Scientist: The binder covers a surface of the ribosomal silencing factor RsfS, from a Spirochaetota bacterium, where strands, helices and loops meet. The binder is a three-helix minibinder of 82 residues.

The target sequence is: MKGCKKVLDDTKAIDIVFLDLRDVNSYLDYFLICTGNSILHCKALAREVHKYFLEKGIKERSRTTTNSPWIVLDYNDIIIHIFTKETREFYQLERLWADAKQIELD

The starting binder is: SSEFSKALDEEAIKVIEELLGGVNVSEEVKKEVLKEAEKETEKFMKKYLKKRGEKVSPEKRRSQRIGSFVPFLIMFLRKLNQ

Colleague: Every structure and outcome here is a model's prediction, and none is an experimental measurement. Each design makes substitutions in the binder and is compared with the best design so far.

Scientist: What does p.Lys60Ile do in helix 3?

Colleague: It is expected to make little difference. Lys60 only grazes target Gln92, and isoleucine finds no lasting contact, so little seems to be at stake. The starting design stays.

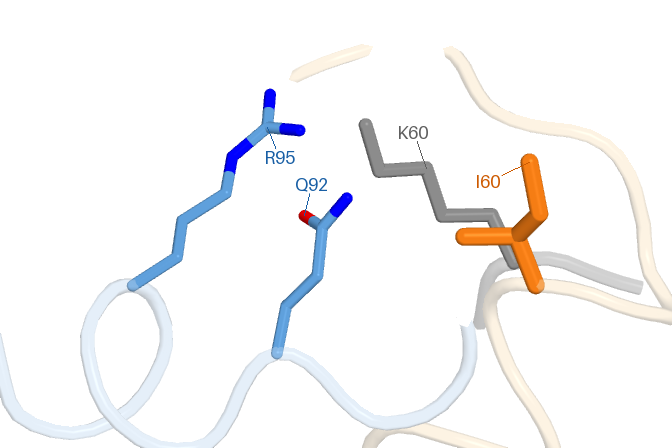
Binder p.Lys60Ile near target Gln92 and Arg95, with the old side chain gray, the new one orange and target residues blue. Here and below, any dashes link polar atoms that lie close in one sampled model; the discussion ignores those that don't recur across predictions.

Scientist: And p.Glu59Lys with p.Phe72Leu, in the same helix?

Colleague: That design is far inferior by the score. Glu59 lay against target Phe90, and Phe72 against target Asn25 and Trp97. The variant cannot be placed reliably on the target, so neither the charge reversal nor the lost ring can be singled out.

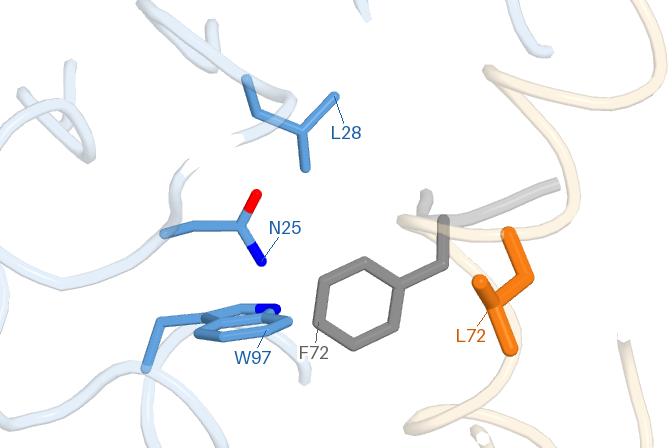
Binder p.Phe72Leu with target Asn25, Leu28 and Trp97.

Scientist: What about p.Gly67Val and p.Ser68Gln, midway along helix 3?

Colleague: Together they are expected to help greatly, and both are carried forward. The small original residues hardly reached the target. Val67 now nestles among target Trp70, Phe83, Tyr91 and Leu93, while Gln68 rests on target Trp97 and hydrogen-bonds to it. Filling a hydrophobic hollow and adding a polar bond beside it could both contribute.

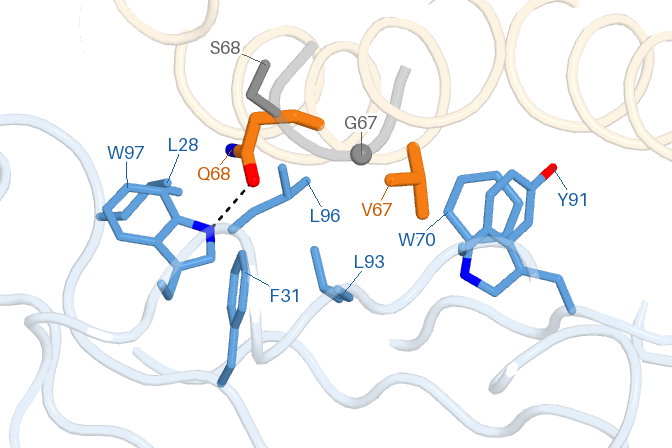
Binder p.Gly67Val and p.Ser68Gln among target Trp70, Tyr91, Leu93 and Trp97.

Scientist: From there, how do p.Val67Ala and p.Pro71Leu fare?

Colleague: They are expected to hurt badly. Of valine's partners, Ala67 retains only target Tyr91. Leu71 keeps proline's contact with target Phe31 but trades Leu28 for Leu93 and Trp97, and binder Gln68 stops packing on that tryptophan. The leucine apparently cannot make up for the emptier hollow, though the two effects are entangled.

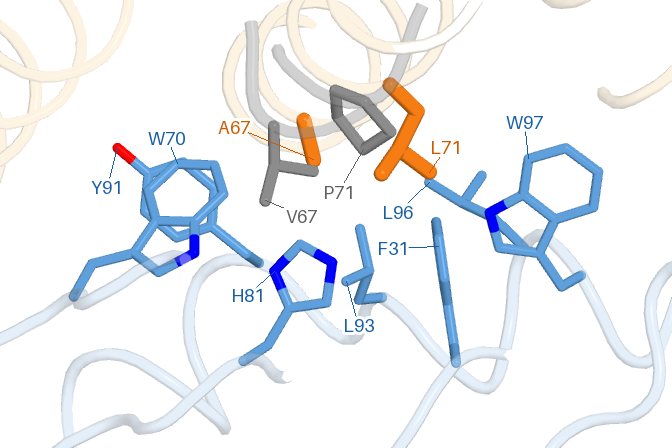
Binder p.Pro71Leu and p.Val67Ala with target Phe31, Trp70, Tyr91, Leu93 and Trp97.

Scientist: Take p.Tyr48Val in helix 2 with p.Met75Glu in helix 3.

Colleague: The pair is inferior by the score. Val48 still touches target Leu96 and adds Ala100. Met75 covered target Tyr27 and Leu28, whereas Glu75 meets only the tyrosine, and binder Lys51 loses its salt bridge to target Asp99. A charge may sit poorly on that nonpolar patch, but either substitution could be responsible.

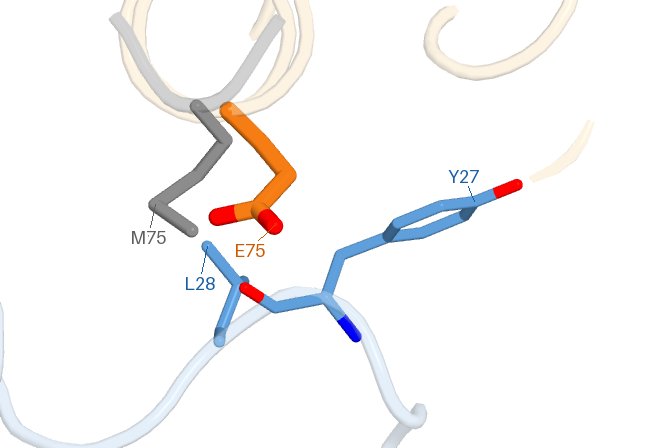
Binder p.Met75Glu beside target Tyr27 and Leu28.

Scientist: What happens with p.Lys51Pro in helix 2?

Colleague: The prediction is that it hurts. Lysine's salt bridge to target Asp99 disappears, and proline makes no stable contact in its place. Proline also lacks the backbone hydrogen that a helix normally uses, so local distortion may add to the cost.

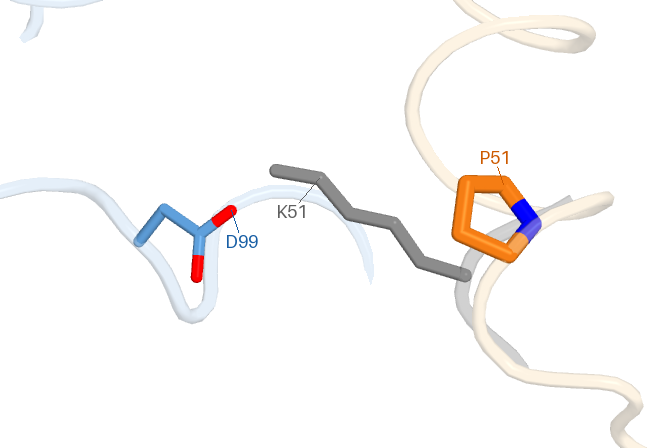
Binder p.Lys51Pro beside target Asp99.

Scientist: And p.Arg65Met in helix 3?

Colleague: By the score it is level with the best design so far, and it is not adopted. Neither side chain holds a contact with the target, which probably explains why removing the charge matters so little.

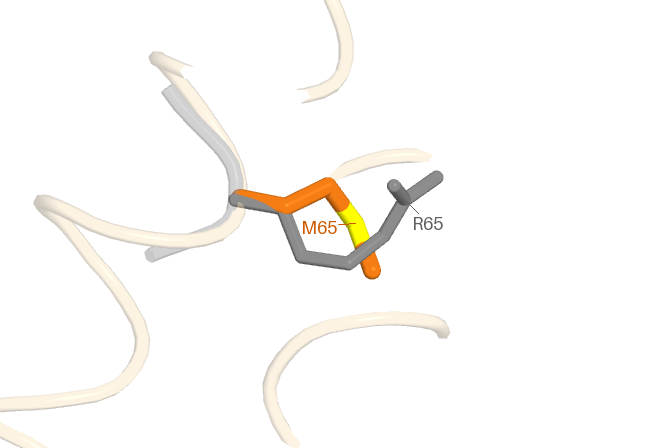
Binder p.Arg65Met, with no target residue near enough to draw.

Scientist: In helix 1, what comes of p.Phe4Trp?

Colleague: That one is expected to hurt. Phe4 lies against target Glu86 and Phe90, but tryptophan keeps only Phe90. Nearby, binder Leu8 loses its packing on target Thr87 and Tyr91, suggesting that the larger ring unsettles this end of the helix.

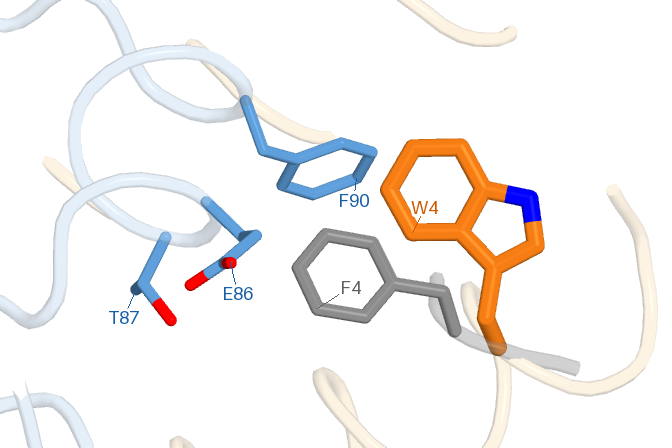
Binder p.Phe4Trp with target Glu86, Thr87 and Phe90.

Scientist: What does p.Val67Trp give?

Colleague: A design that is far inferior by the score. Valine fitted among target Trp70, Phe83, Tyr91 and Leu93, while with tryptophan no trustworthy binding arrangement emerges. The likely reason is that the double ring is too big for the hollow.

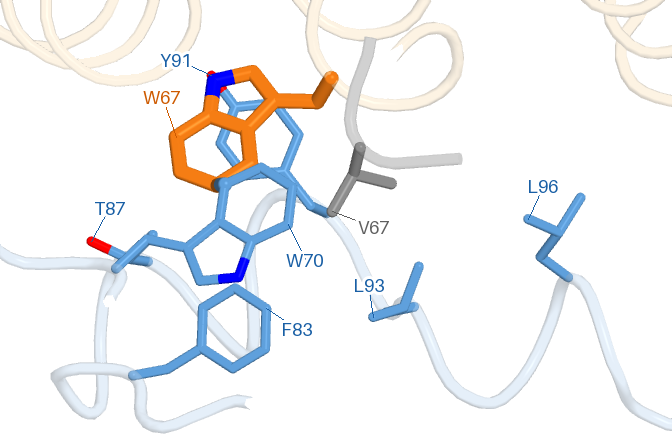
Binder p.Val67Trp with target Trp70, Phe83, Tyr91 and Leu93.

Scientist: And p.Val67Ala on its own?

Colleague: It too is expected to hurt severely. Alanine reaches target Tyr91 but gives up Trp70, Phe83 and Leu93. This isolates the value of valine and could account for the earlier result with p.Pro71Leu. With alanine seemingly too small and tryptophan too large, the hollow appears to select for size.

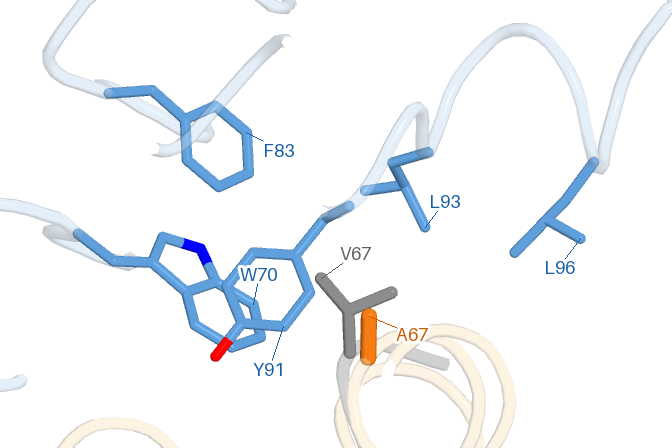
Binder p.Val67Ala with target Trp70, Phe83, Tyr91 and Leu93.

Scientist: One turn back along that helix, how does p.Ser63Gly do?

Colleague: It is superior by the score and joins the best design so far. Serine pressed against target Phe90 and Tyr91, and glycine only brushes them, while binder Lys60 gains contact with Phe90. Glycine usually destabilizes helices, but here having no side chain may let the helix settle more comfortably against the rings.

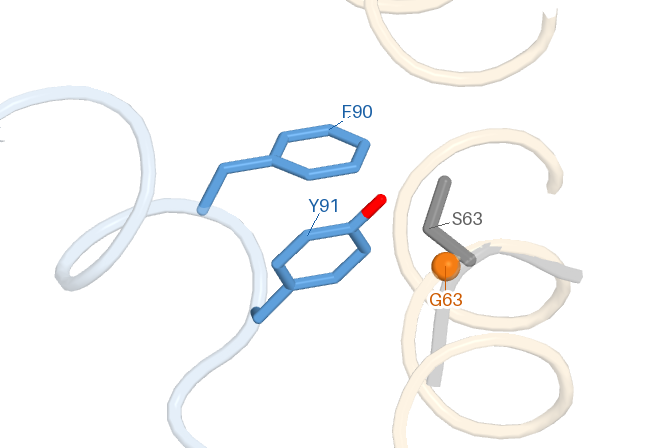
Binder p.Ser63Gly facing target Phe90 and Tyr91.

Scientist: What about p.Glu40Tyr in helix 2 together with p.Gly63Val?

Colleague: The combination is expected to hurt a great deal. Tyr40 loses glutamate's contact with target Tyr27. Val63 does pack against target Phe90 and Tyr91, but binder Ser5 comes off Phe90 and binder Val67 comes off target Phe83. The valine may act as a wedge, although position 40 could share the blame.

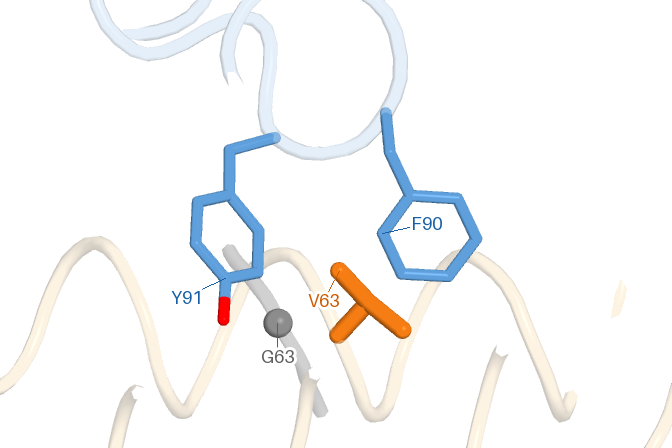
Binder p.Gly63Val facing target Phe90 and Tyr91.

Scientist: How does p.Phe72Gly compare?

Colleague: It comes out inferior by the score. In the best design so far, Phe72 covers target Tyr27 and Leu28. Glycine leaves them, and binder Glu40 and Pro71 also lose their respective contacts with those residues. The ring seems to support this whole edge of the interface.

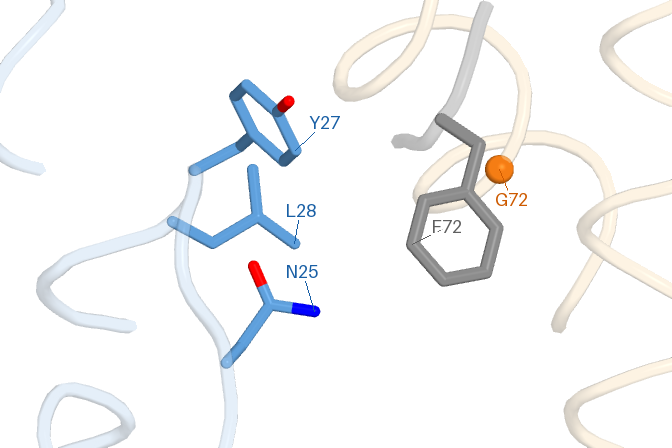
Binder p.Phe72Gly with target Asn25, Tyr27 and Leu28.

Scientist: And p.Lys60Leu with p.Val70Ile, both in helix 3?

Colleague: These are expected to hurt. Position 60 shifts from target Phe90 to Gln92, while Ile70 meets target Trp70 and Val72 just as valine did. Elsewhere, salt bridges from binder Arg52 to target Asp99 and from binder Glu54 to target Arg95 vanish, and Arg52 ends up near the like-charged Arg95. That may be the cost, but I cannot assign it to one substitution.

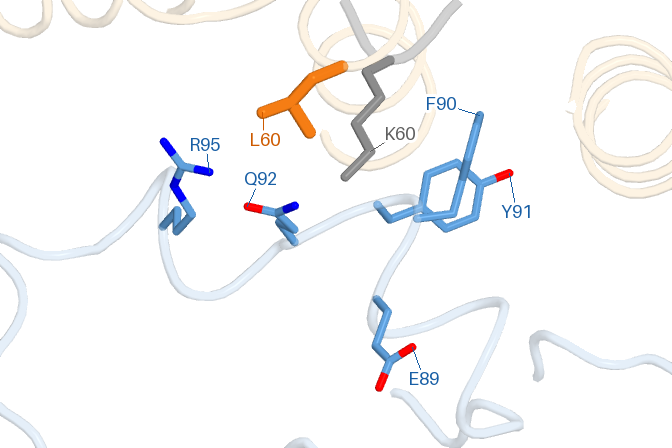
Binder p.Lys60Leu with target Phe90, Gln92 and Arg95.

Scientist: What is predicted for p.Glu11Thr in helix 1 and p.Arg78Asp in helix 3?

Colleague: By the score, that design is much inferior. Thr11 preserves the contact with target Pro69. Arg78, despite lying near target Arg61, formed a salt bridge with target Asp74 and a hydrogen bond to the backbone of target Asn76. Asp78 pairs with Arg61 instead, but loses both bonds and faces Asp74 with a like charge. It looks a poor trade, though its effect is not isolated.

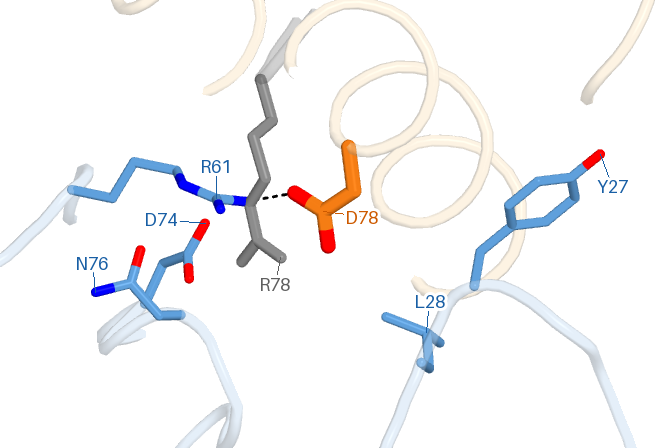
Binder p.Arg78Asp with target Arg61, Asp74 and Asn76.

Scientist: What does p.Val15Ile do in helix 1?

Colleague: It is expected to help, and it is kept. Valine touched target Thr64, whereas isoleucine lies against target Trp70. The extra carbon plausibly gives a better hydrophobic fit to the ring that binder Val67 and Val70 also contact.

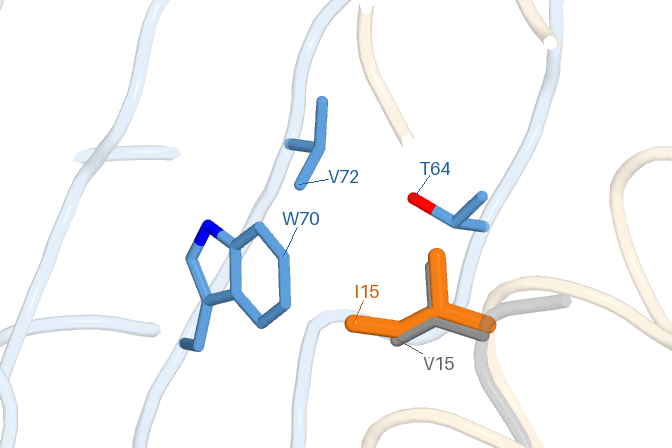
Binder p.Val15Ile with target Thr64, Trp70 and Val72.

Scientist: Consider p.Glu11Val with p.Glu54Leu, in the loop after helix 2.

Colleague: The result is far inferior by the score. Glu11 rested on target Pro69, and Glu54 formed a salt bridge with target Arg95. Leucine cannot make that bridge, but the modelled complex is too uncertain to show new contacts or which substitution matters more.

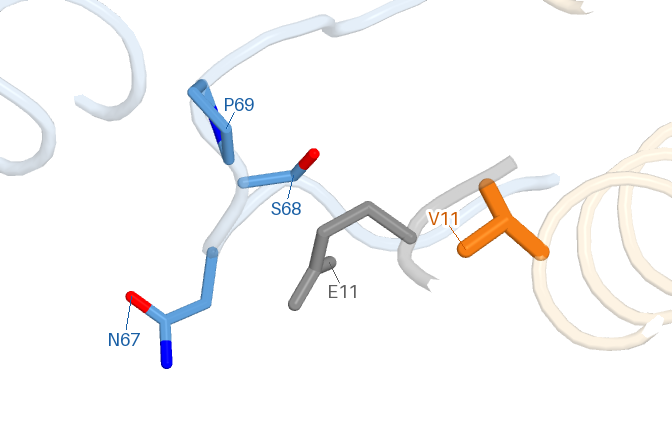
Binder p.Glu11Val, laid onto the earlier design's pose, near target Asn67, Ser68 and Pro69.

Scientist: And p.Phe44Ile in helix 2?

Colleague: It is expected to be roughly neutral and is not retained. Phenylalanine spans target Leu96 and Trp97, and isoleucine keeps only Trp97. Binder Lys47 gains a salt bridge to target Asp99 while those of binder Arg52 and Glu54 go, so gains and losses may cancel.

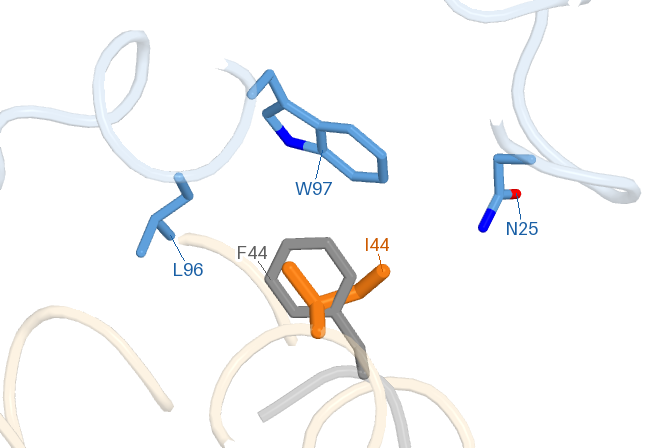
Binder p.Phe44Ile with target Asn25, Leu96 and Trp97.

Scientist: How does p.Ala12Arg fare in helix 1?

Colleague: It is expected to hurt substantially. Both residues merely skim target Trp70 and Tyr91, though binder Ser5 loses its contact with target Phe90. The contacts do not explain so large a drop; perhaps a long, charged side chain is hard to accommodate beside those rings.

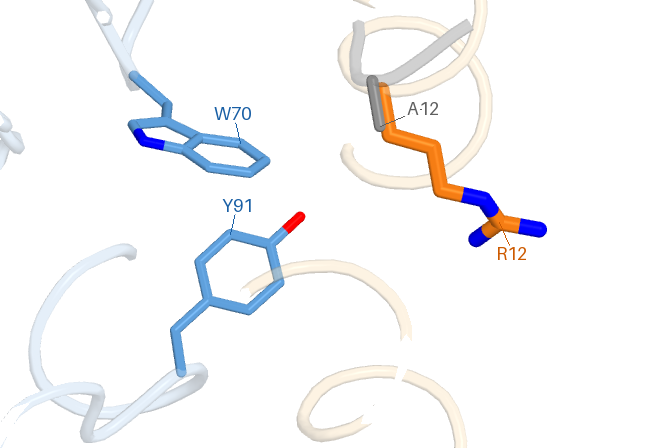
Binder p.Ala12Arg near target Trp70 and Tyr91.

Scientist: Which design is best overall, then?

Colleague: The one carrying p.Val15Ile, p.Ser63Gly, p.Gly67Val and p.Ser68Gln. It is far superior to the start by the score, and its interface is predicted with confidence.

Its sequence is: SSEFSKALDEEAIKIIEELLGGVNVSEEVKKEVLKEAEKETEKFMKKYLKKRGEKVSPEKRRGQRIVQFVPFLIMFLRKLNQ

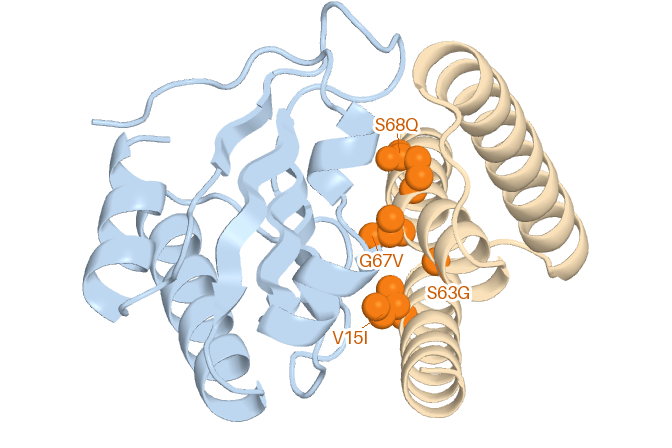
The final complex, with the target pale blue, the binder pale orange and side chains that differ from the start as orange spheres.

Scientist: So what does this target want from a binder?

Colleague: The predictions favor a closely fitted hydrophobic center. Binder position 67 does best with valine in the hollow formed by target Trp70, Phe83, Tyr91 and Leu93, supported by isoleucine at 15 against Trp70 and glycine at 63 opposite Phe90 and Tyr91. Glutamine at 68 bonds to target Trp97, though its separate contribution is unknown. On the flanks, they favor phenylalanine at 4 against target Phe90 and at 72 over target Tyr27 and Leu28.

Around the rim, they favor complementary charge, most clearly binder Lys51 with target Asp99. Binder Glu54 with target Arg95 and binder Arg78 with target Asp74 also look useful, on evidence from paired substitutions only. Positions 44 and 65 tolerate the replacements tried. The predictions argue against alanine or tryptophan at 67, tryptophan at 4, arginine at 12, proline at 51 and glycine at 72, and less certainly against bulk at 63 or an acidic side chain at 75 or 78.